How do you bind a surface that mixes long, charged side chains with aromatic rings? The arginines need polar partners, while the rings and leucine beside them need nonpolar cover. That was the problem posed by this site on a YpoC-like domain-containing protein from Bacillaceae, addressed here with a 90-residue minibinder. All structures and binding effects below were predicted by computer, and none was measured.

Target sequence: MDNQLIIPFLEELELEGLNENVDQAISNLLSDWERIKVELEGLYRNRDQKSTLQGMKKGIGLFIQFLYWSNDRQINSKEPILINHLVITPVNLDERLAYILSRPNLFHSYRQLSELMTEQAKQYAKKNIVKKRLNQKG

Starting binder: SFNLDDAVLEVKGYLYIVNPDDPFVQEKVKELKELISKAKNAKDAEEKIEAAREIIEVLKEMAEAGAGEPFDIDYAIDDLEEAIEEEENN

Modelled complex:
């Protein structure tokens, strides 16, 4: 049985098909996340949790997009989001993402999302080192 | 709105980011997991509030021992205290 990810606000996530080089798209995505992260950090530091929901939804969308692109997949808006076939993912992704999706504006949902982004970036970087070596071996 | 269930859920989230190489922290995480389960399975508001107060005491012990990031622990404690006050005043 496929492990379909249930996202109650899926249509609010601005998920995109790939329209450029995937490495450039991921670089742009991570730059967007850093901007959103700075904004969210400030809001949580000021205990303004009520104002974080839209930023958290955007960040969740960026993370789901990053998961797919870093696994050489494209999101199709007419299909469910499935994470069980992705090869490079953070440890315990299912449980950690389910926590975030249950209450996106919680402070620890933000902390967990930030950790997931960092972990996926490390996996993506490791994949690029291996990919570069294989492409250059011939 | 933010309620006691949300405050307990914040504590559960805190456990995902505490990485216990320290035996003291390991023991407190075990205690917190049991208390979170007690709060989740509480039959009424009074049992849930009691479990939440026990959670606060464990978190305060962790803060006094310097475990984890102070802001993360204080955030969870503040959420619980506010939620308990709202439950008792309504």
């Amino acid at each position: 049985m496929d492990n379909q990810l249930i996202i109650p606000f899926l249509e609010e996530l601005e998920l995109e098909g790939l329209n450029e080089n995937v490495d450039q798209a991921i670089s742009n995505l991570l730059s967007d996340w850093e901007r959103i992260k700075v904004e969210l950090e400030g809001l949580y530091r000021n205990r303004d949790q009520k104002s974080t929901l839209q930023g958290m939804k955007k960040g969740i969308g960026l993370f789901i997009q990053f998961l797919y692109w870093s696994n050489d997949r494209q999101i199709n808006s007419k299909e469910p989001i499935l994470i069980n076939h992705l090869v490079i993912t953070p440890v315990n992704l299912d449980e950690r993402l389910a926590y975030i999706l249950s209450r996106p504006n919680l402070f620890h949902s933000y902390r967990q999302l930030s950790e997931l982004m960092t972990e996926q970036a490390k996996q993506y970087a490791k994949k690029n080192i291996v990919k570069k070596r294989l492409n250059q071996k011939g | 709105s933010f309620n006691l269930d949300d405050a307990v859920l914040e504590v559960k989230g805190y456990l995902y980011i505490v990485n216990p190489d320290d035996p003291f922290v390991q023991e407190k995480v075990k205690e917190l997991k049991e208390l979170i389960s007690k709060a989740k399975n509480a039959k009424d508001a009074e049992e849930k509030i009691e479990a939440a107060r026990e959670i606060i005491e464990v978190l305060k012990e962790m803060a006094e021992a310097g475990a984890g990031e102070p802001f993360d622990i204080d955030y969870a404690i503040d959420d619980l205290e506010e939620a308990i006050e709202e439950e008792e005043n309504n």

In the starting model, the binder's helix 1 lay along target residues E95, Y99, R103, L106, F107 and H108, and its helix 4 met target R47, Q49, F107 and R111. Each round made substitutions in the baseline, meaning the best binder up to that point.

The first round was D6→N/Y14→R in helix 1, where D6 formed a salt bridge with target R103 and Y14 rested against target H108. Predicted binding was greatly diminished. The variant could not be docked with confidence and was dropped. Removing an acid and adding a base may have been a poor match for this arginine-rich surface, though the two effects could not be separated.

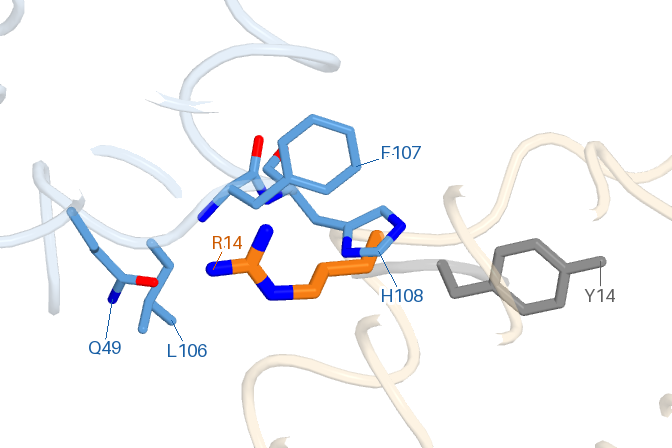
Y14→R overlaid on the baseline pose near target F107 and H108, with the old side chain gray, the new one orange and target residues blue. The close-ups each come from a single predicted structure, whose polar contacts are dashed; the description keeps to bonds found in a majority of the models.

Round 2 tried D72→T in helix 4, at an aspartate that touched target F107 and paired with target R111. Under this variant, the modelled interaction was disfavoured, and no reliable pose emerged. Threonine carries no charge, so the lost salt bridge was the likely cause. D72 stayed.

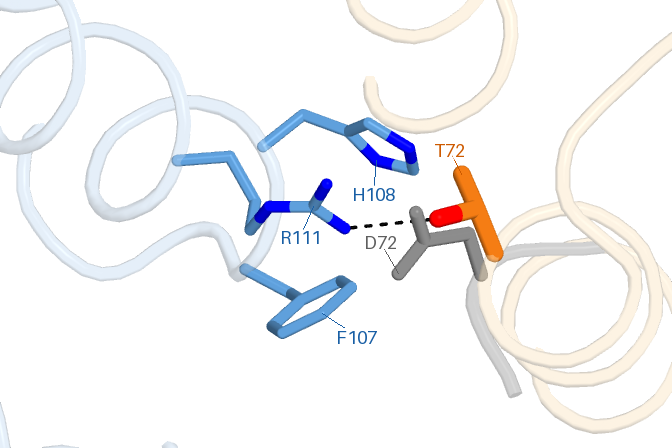
D72→T beside target F107, H108 and R111.

Round 3 combined L9→R/E10→K/Y14→E/Y16→E. L9 had lain against target Y99, R103 and L106, and E10 had hydrogen-bonded to the target's F107 and H108 backbone. Y14 touched target H108, and Y16 met target E95 and Y99. What this variant did to predicted binding was reduce it sharply. It had no trustworthy pose and was discarded. Plausible culprits included a lysine facing backbone NH groups, an arginine beside target R103 and a glutamate beside target E95.

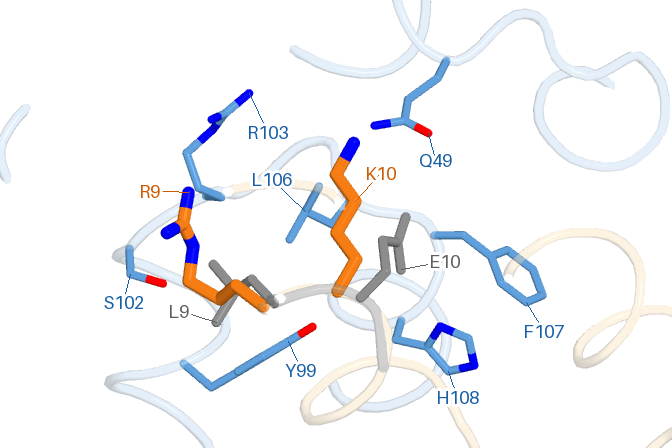
E10→K and L9→R overlaid on the baseline pose, with target Y99, R103, L106, F107 and H108.

Round 4 brought Y14→F/Y16→L/D78→Q/N90→Q. Y14 sat on target H108, Y16 packed on target E95 and Y99 and hydrogen-bonded to the former, D78 paired with target R47, and N90 was a loop residue with no lasting contact. The affinity prediction went up, making this the baseline. F14 and L16 kept their predecessors' packing, so the hydroxyls appeared dispensable. Q78 still leaned on target R47, while binder E82 picked up a salt bridge to it, and Q90 stayed clear of the target. No one substitution could be credited.

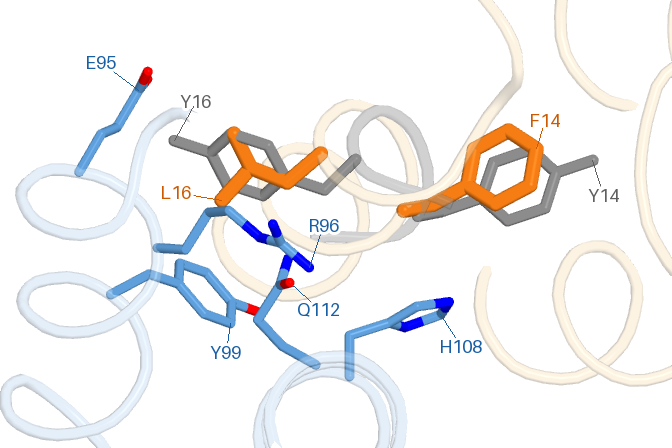
Y16→L and Y14→F among target E95, Y99, H108 and Q112.

Round 5 made L16→I/E82→I, replacing the leucine against target E95 and Y99 and the helix 4 glutamate paired with target R47. Computed binding was diminished, and the pair was rejected. I16 held target Y99 but lost E95, and I82 only grazed target R47. Either isoleucine's branching near the backbone or the missing charge could have been responsible.

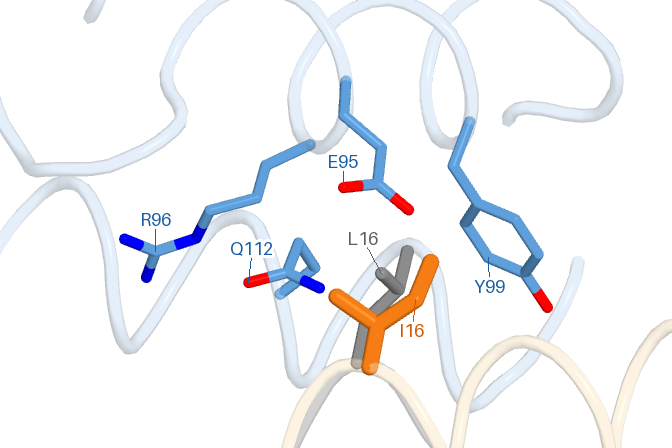
L16→I beside target E95, R96, Y99 and Q112.

Round 6 tested D6→W, at the salt bridge to target R103. The interaction was predicted to be essentially unaffected, so the baseline stood. The indole lay against the arginine, and that contact may have compensated for the ion pair. It also suggested that the missing D6 charge was not the whole explanation for round 1.

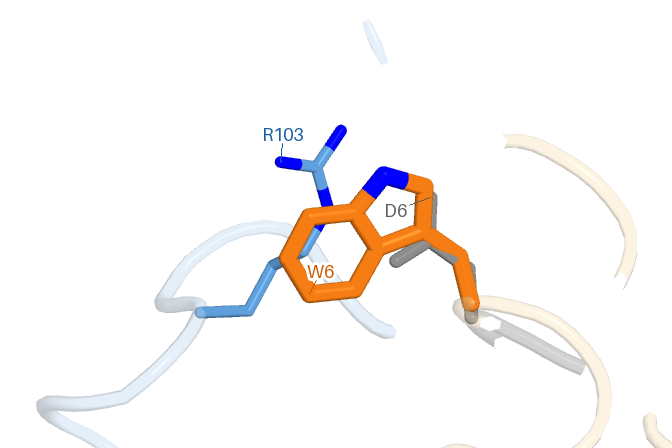
D6→W next to target R103.

Round 7 was D6→E/E10→V/D72→S/Y75→F. D6 and D72 paired with target R103 and R111, and E10 bonded to the target backbone. Y75, in helix 4, packed among target Y44, R47, Q49 and F107 and hydrogen-bonded to Q49. The effect on predicted binding was a large reduction, with no dependable pose, and nothing was kept. Stripping the E10 and D72 carboxylates and the Y75 hydroxyl together probably removed too much polar anchoring.

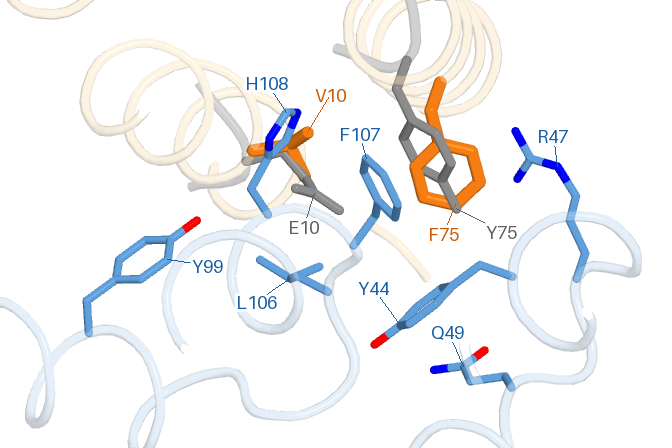
E10→V and Y75→F with target Y44, R47, Q49, F107 and H108.

Round 8 made I17→L, at a helix 1 position touching target R111 and Q112. Computed affinity rose, and L17 joined the baseline. Leucine kept those partners and also reached target H108, which gained packing from binder E10 and a backbone hydrogen bond with binder D72. Leucine branches farther from the backbone and suits helices better than isoleucine, which may have helped this region settle.

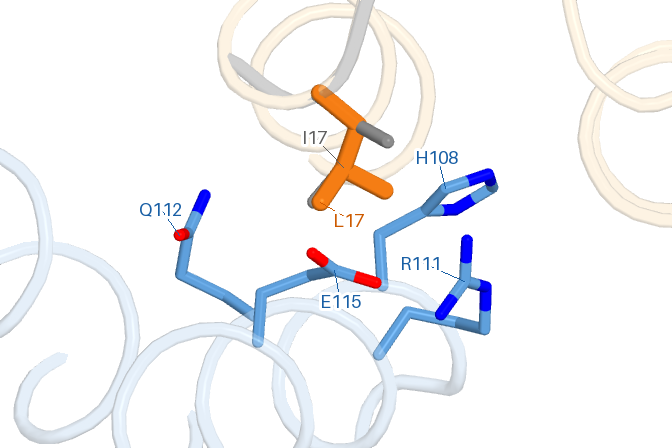
I17→L among target H108, R111, Q112 and E115.

Round 9 tried L16→A. The leucine covered target E95 and Y99 and had a backbone hydrogen bond with target Q112. Modelled binding was heavily diminished, so L16 remained. Alanine lost the packing and merely brushed target Q112; a methyl group was presumably too short to span the gap.

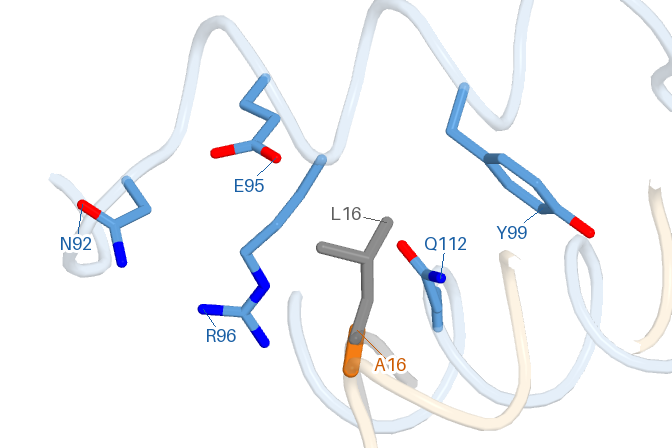
L16→A facing target E95, Y99 and Q112.

Round 10 made L16→W, at the same contact with target E95 and Y99. Under this variant, the predicted interaction was disfavoured, and it was set aside. Tryptophan spread over target E95, R96, Y99 and Q112, but binder L17 lost target Q112, and binder E10 and D72 gave up their recent gains at target H108. The bulky ring seemed to make its contacts at its neighbours' expense.

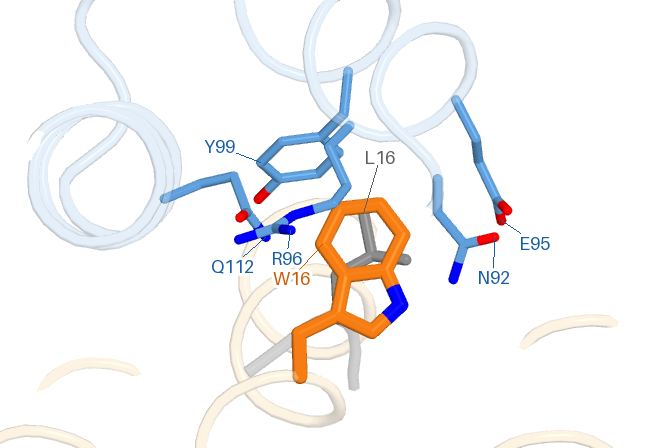
L16→W with target E95, R96, Y99 and Q112.

Round 11 was G13→A, at a helix 1 glycine in only faint contact with target Y99, H108 and Q112. What it did to computed binding was reduce it drastically, and glycine was retained. A13 made little contact itself, while binder L9 lost its hold on target Y99 and L106. Alanine normally stabilizes a helix, but here its methyl probably kept the helix from lying close to the target.

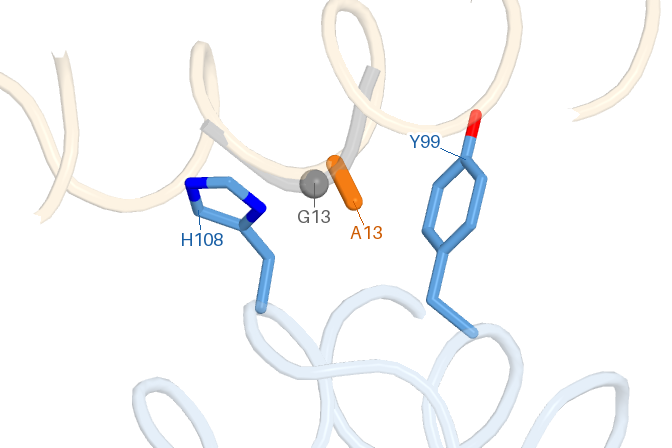
G13→A near target Y99 and H108.

Round 12 paired Q78→D/D79→M in helix 4, where Q78 rested on target R47 and D79 formed a salt bridge with it. The affinity estimate moved up, and both entered the baseline. The restored D78 packed against the arginine and paired with it, while M79 only skimmed target R47 and Q49. Position 78 may have been the better place for the charge, although neither substitution was tested alone.

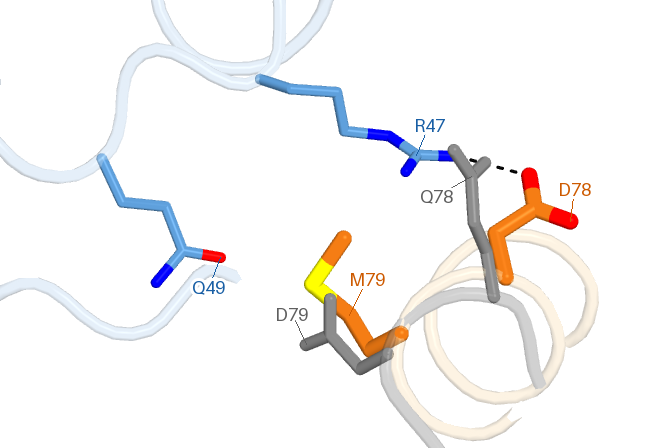
D79→M and Q78→D beside target R47 and Q49.

Round 13 introduced L9→M/A67→S. L9 packed on target Y99, R103 and L106, and A67 lay in a loop without a steady target partner. Predicted binding was preserved, and the baseline did not change. Methionine reproduced leucine's contacts, as suited a nonpolar side chain of similar size, and S67 found no partner either.

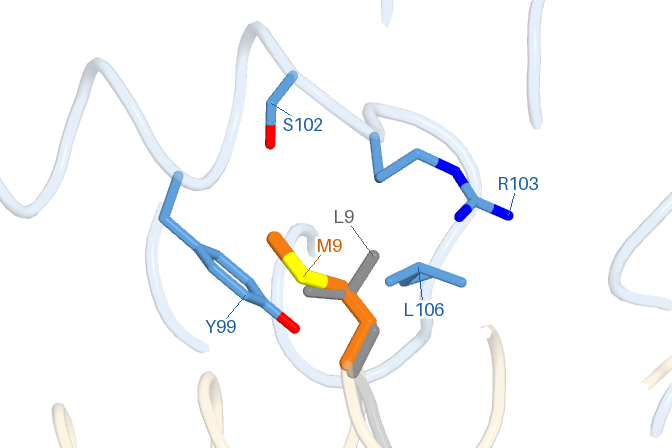
L9→M among target Y99, R103 and L106.

Round 14 made E10→N/Y75→K. E10 lay on target L106 and F107 and hydrogen-bonded to the F107 and H108 backbone, while Y75 contacted target Y44, R47, Q49 and F107. The modelled interaction was strongly disfavoured, and the variant was abandoned. N10 held only target H108, and K75 only target F107. Binder F2 newly touched target Q49 and L106, hinting at a shifted pose. The shorter, neutral amide and a positive charge near target R47 may both have hurt.

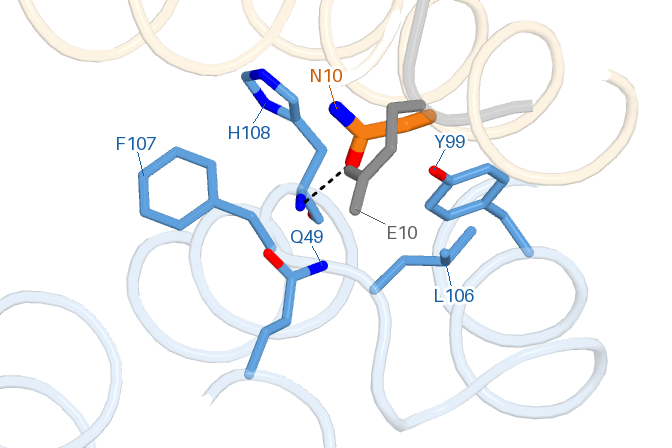
E10→N with target L106, F107 and H108.

Round 15 combined L9→A/E10→D/L16→F/L17→V. L9 sat on target Y99, R103 and L106, E10 on target L106 and the F107–H108 backbone, L16 on target E95 and Y99, and L17 on target R111 and Q112. Their joint effect was to reduce predicted binding, so none was adopted. D10 kept the hydrogen bonds and F16 made broad contact. However, A9 stopped packing on target Y99 and L106, D10 lost its packing on target L106 and F107, and V17 hardly reached the target. The shortened side chains probably left the interface underfilled.

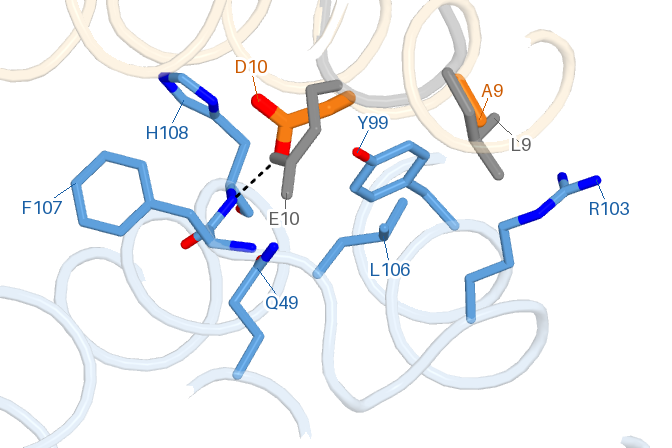
E10→D and L9→A with target Y99, R103, L106, F107 and H108.

Round 16 tried E10→A/F14→Y/L16→E/D72→L. These replaced, in order, the binder's partners for the target's F107–H108 backbone, H108 side chain, E95 and Y99 patch, and R111. Predicted affinity fell steeply, no credible pose was found, and the baseline was kept. Losing both carboxylates while placing a new one near target E95 offered several possible causes.

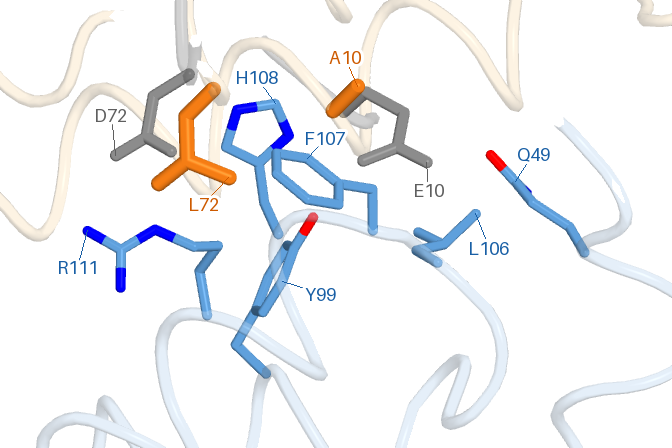
E10→A and D72→L overlaid on the baseline pose, with target F107, H108 and R111.

Round 17 was K40→R, in helix 2, where the lysine had no regular contact with the target. Computed binding was preserved, and the substitution was not carried forward. Arginine kept the same charge and likewise stayed out of the interface.

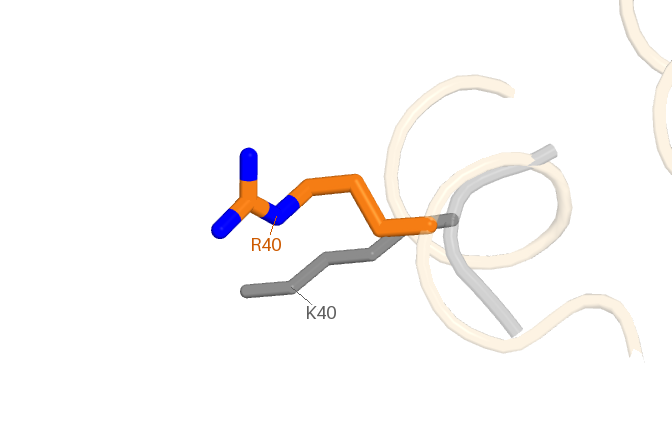
K40→R, with no target residue close enough to be drawn.

Round 18 made L16→H, again at the leucine against target E95 and Y99. Under this variant, the predicted interaction was severely disfavoured, and leucine stayed. Histidine touched target E95 but lost Y99, suggesting that a small polar ring was a poor stand-in for nonpolar packing on the tyrosine.

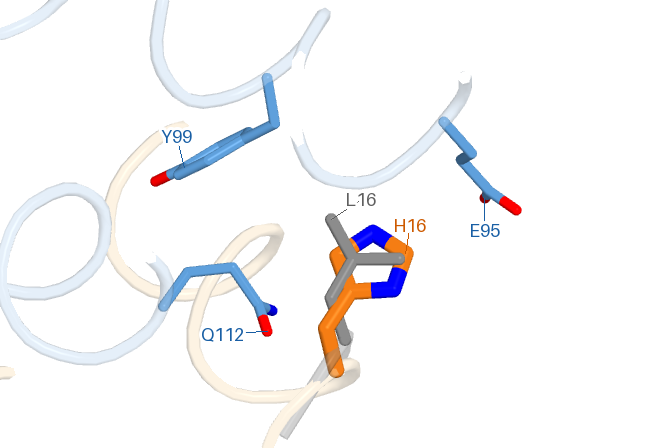
L16→H beside target E95, Y99 and Q112.

The best design overall was therefore the one from round 12, carrying Y14→F/Y16→L/I17→L/D79→M/N90→Q, with position 78 back at its original aspartate. It was predicted to bind far better than the starting binder, and its interface was modelled with confidence.

Final binder: SFNLDDAVLEVKGFLLLVNPDDPFVQEKVKELKELISKAKNAKDAEEKIEAAREIIEVLKEMAEAGAGEPFDIDYAIDMLEEAIEEEENQ

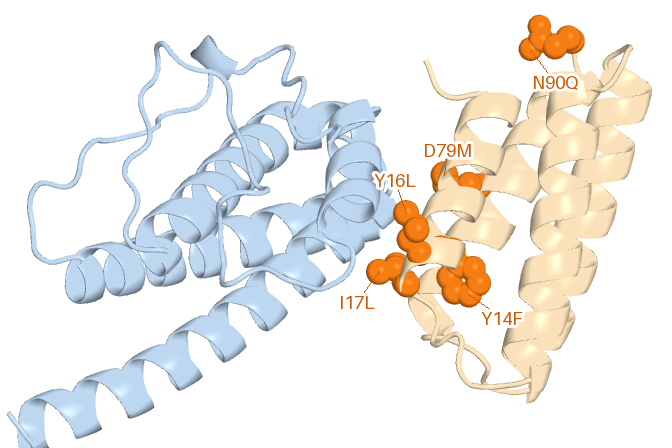
The final complex, with the target pale blue, the binder pale orange and the side chains that differ from the start shown as orange spheres.

For this target, the predictions favoured a close-lying helix 1 with medium-sized nonpolar side chains. That meant leucine or methionine at binder position 9 for target Y99 and L106, glycine at 13, leucine at 16 for target E95 and Y99, and leucine at 17 for target R111 and Q112. Binder F14 covered target H108 and Y75 packed around target R47 and F107, though neither was varied alone.

They also favoured well-placed acids on the binder: D72 for target R111, D78 for target R47, and E10 for the target's F107–H108 backbone, with the evidence for D78 and E10 coming from combined substitutions. Binder position 6 was more forgiving, accepting aspartate or tryptophan against target R103. The things to avoid, by these predictions, were even a methyl at 13, a tiny, oversized or strongly polar side chain at 16, loss of the charge at 72 and, more tentatively, new positive charges facing the target's arginines.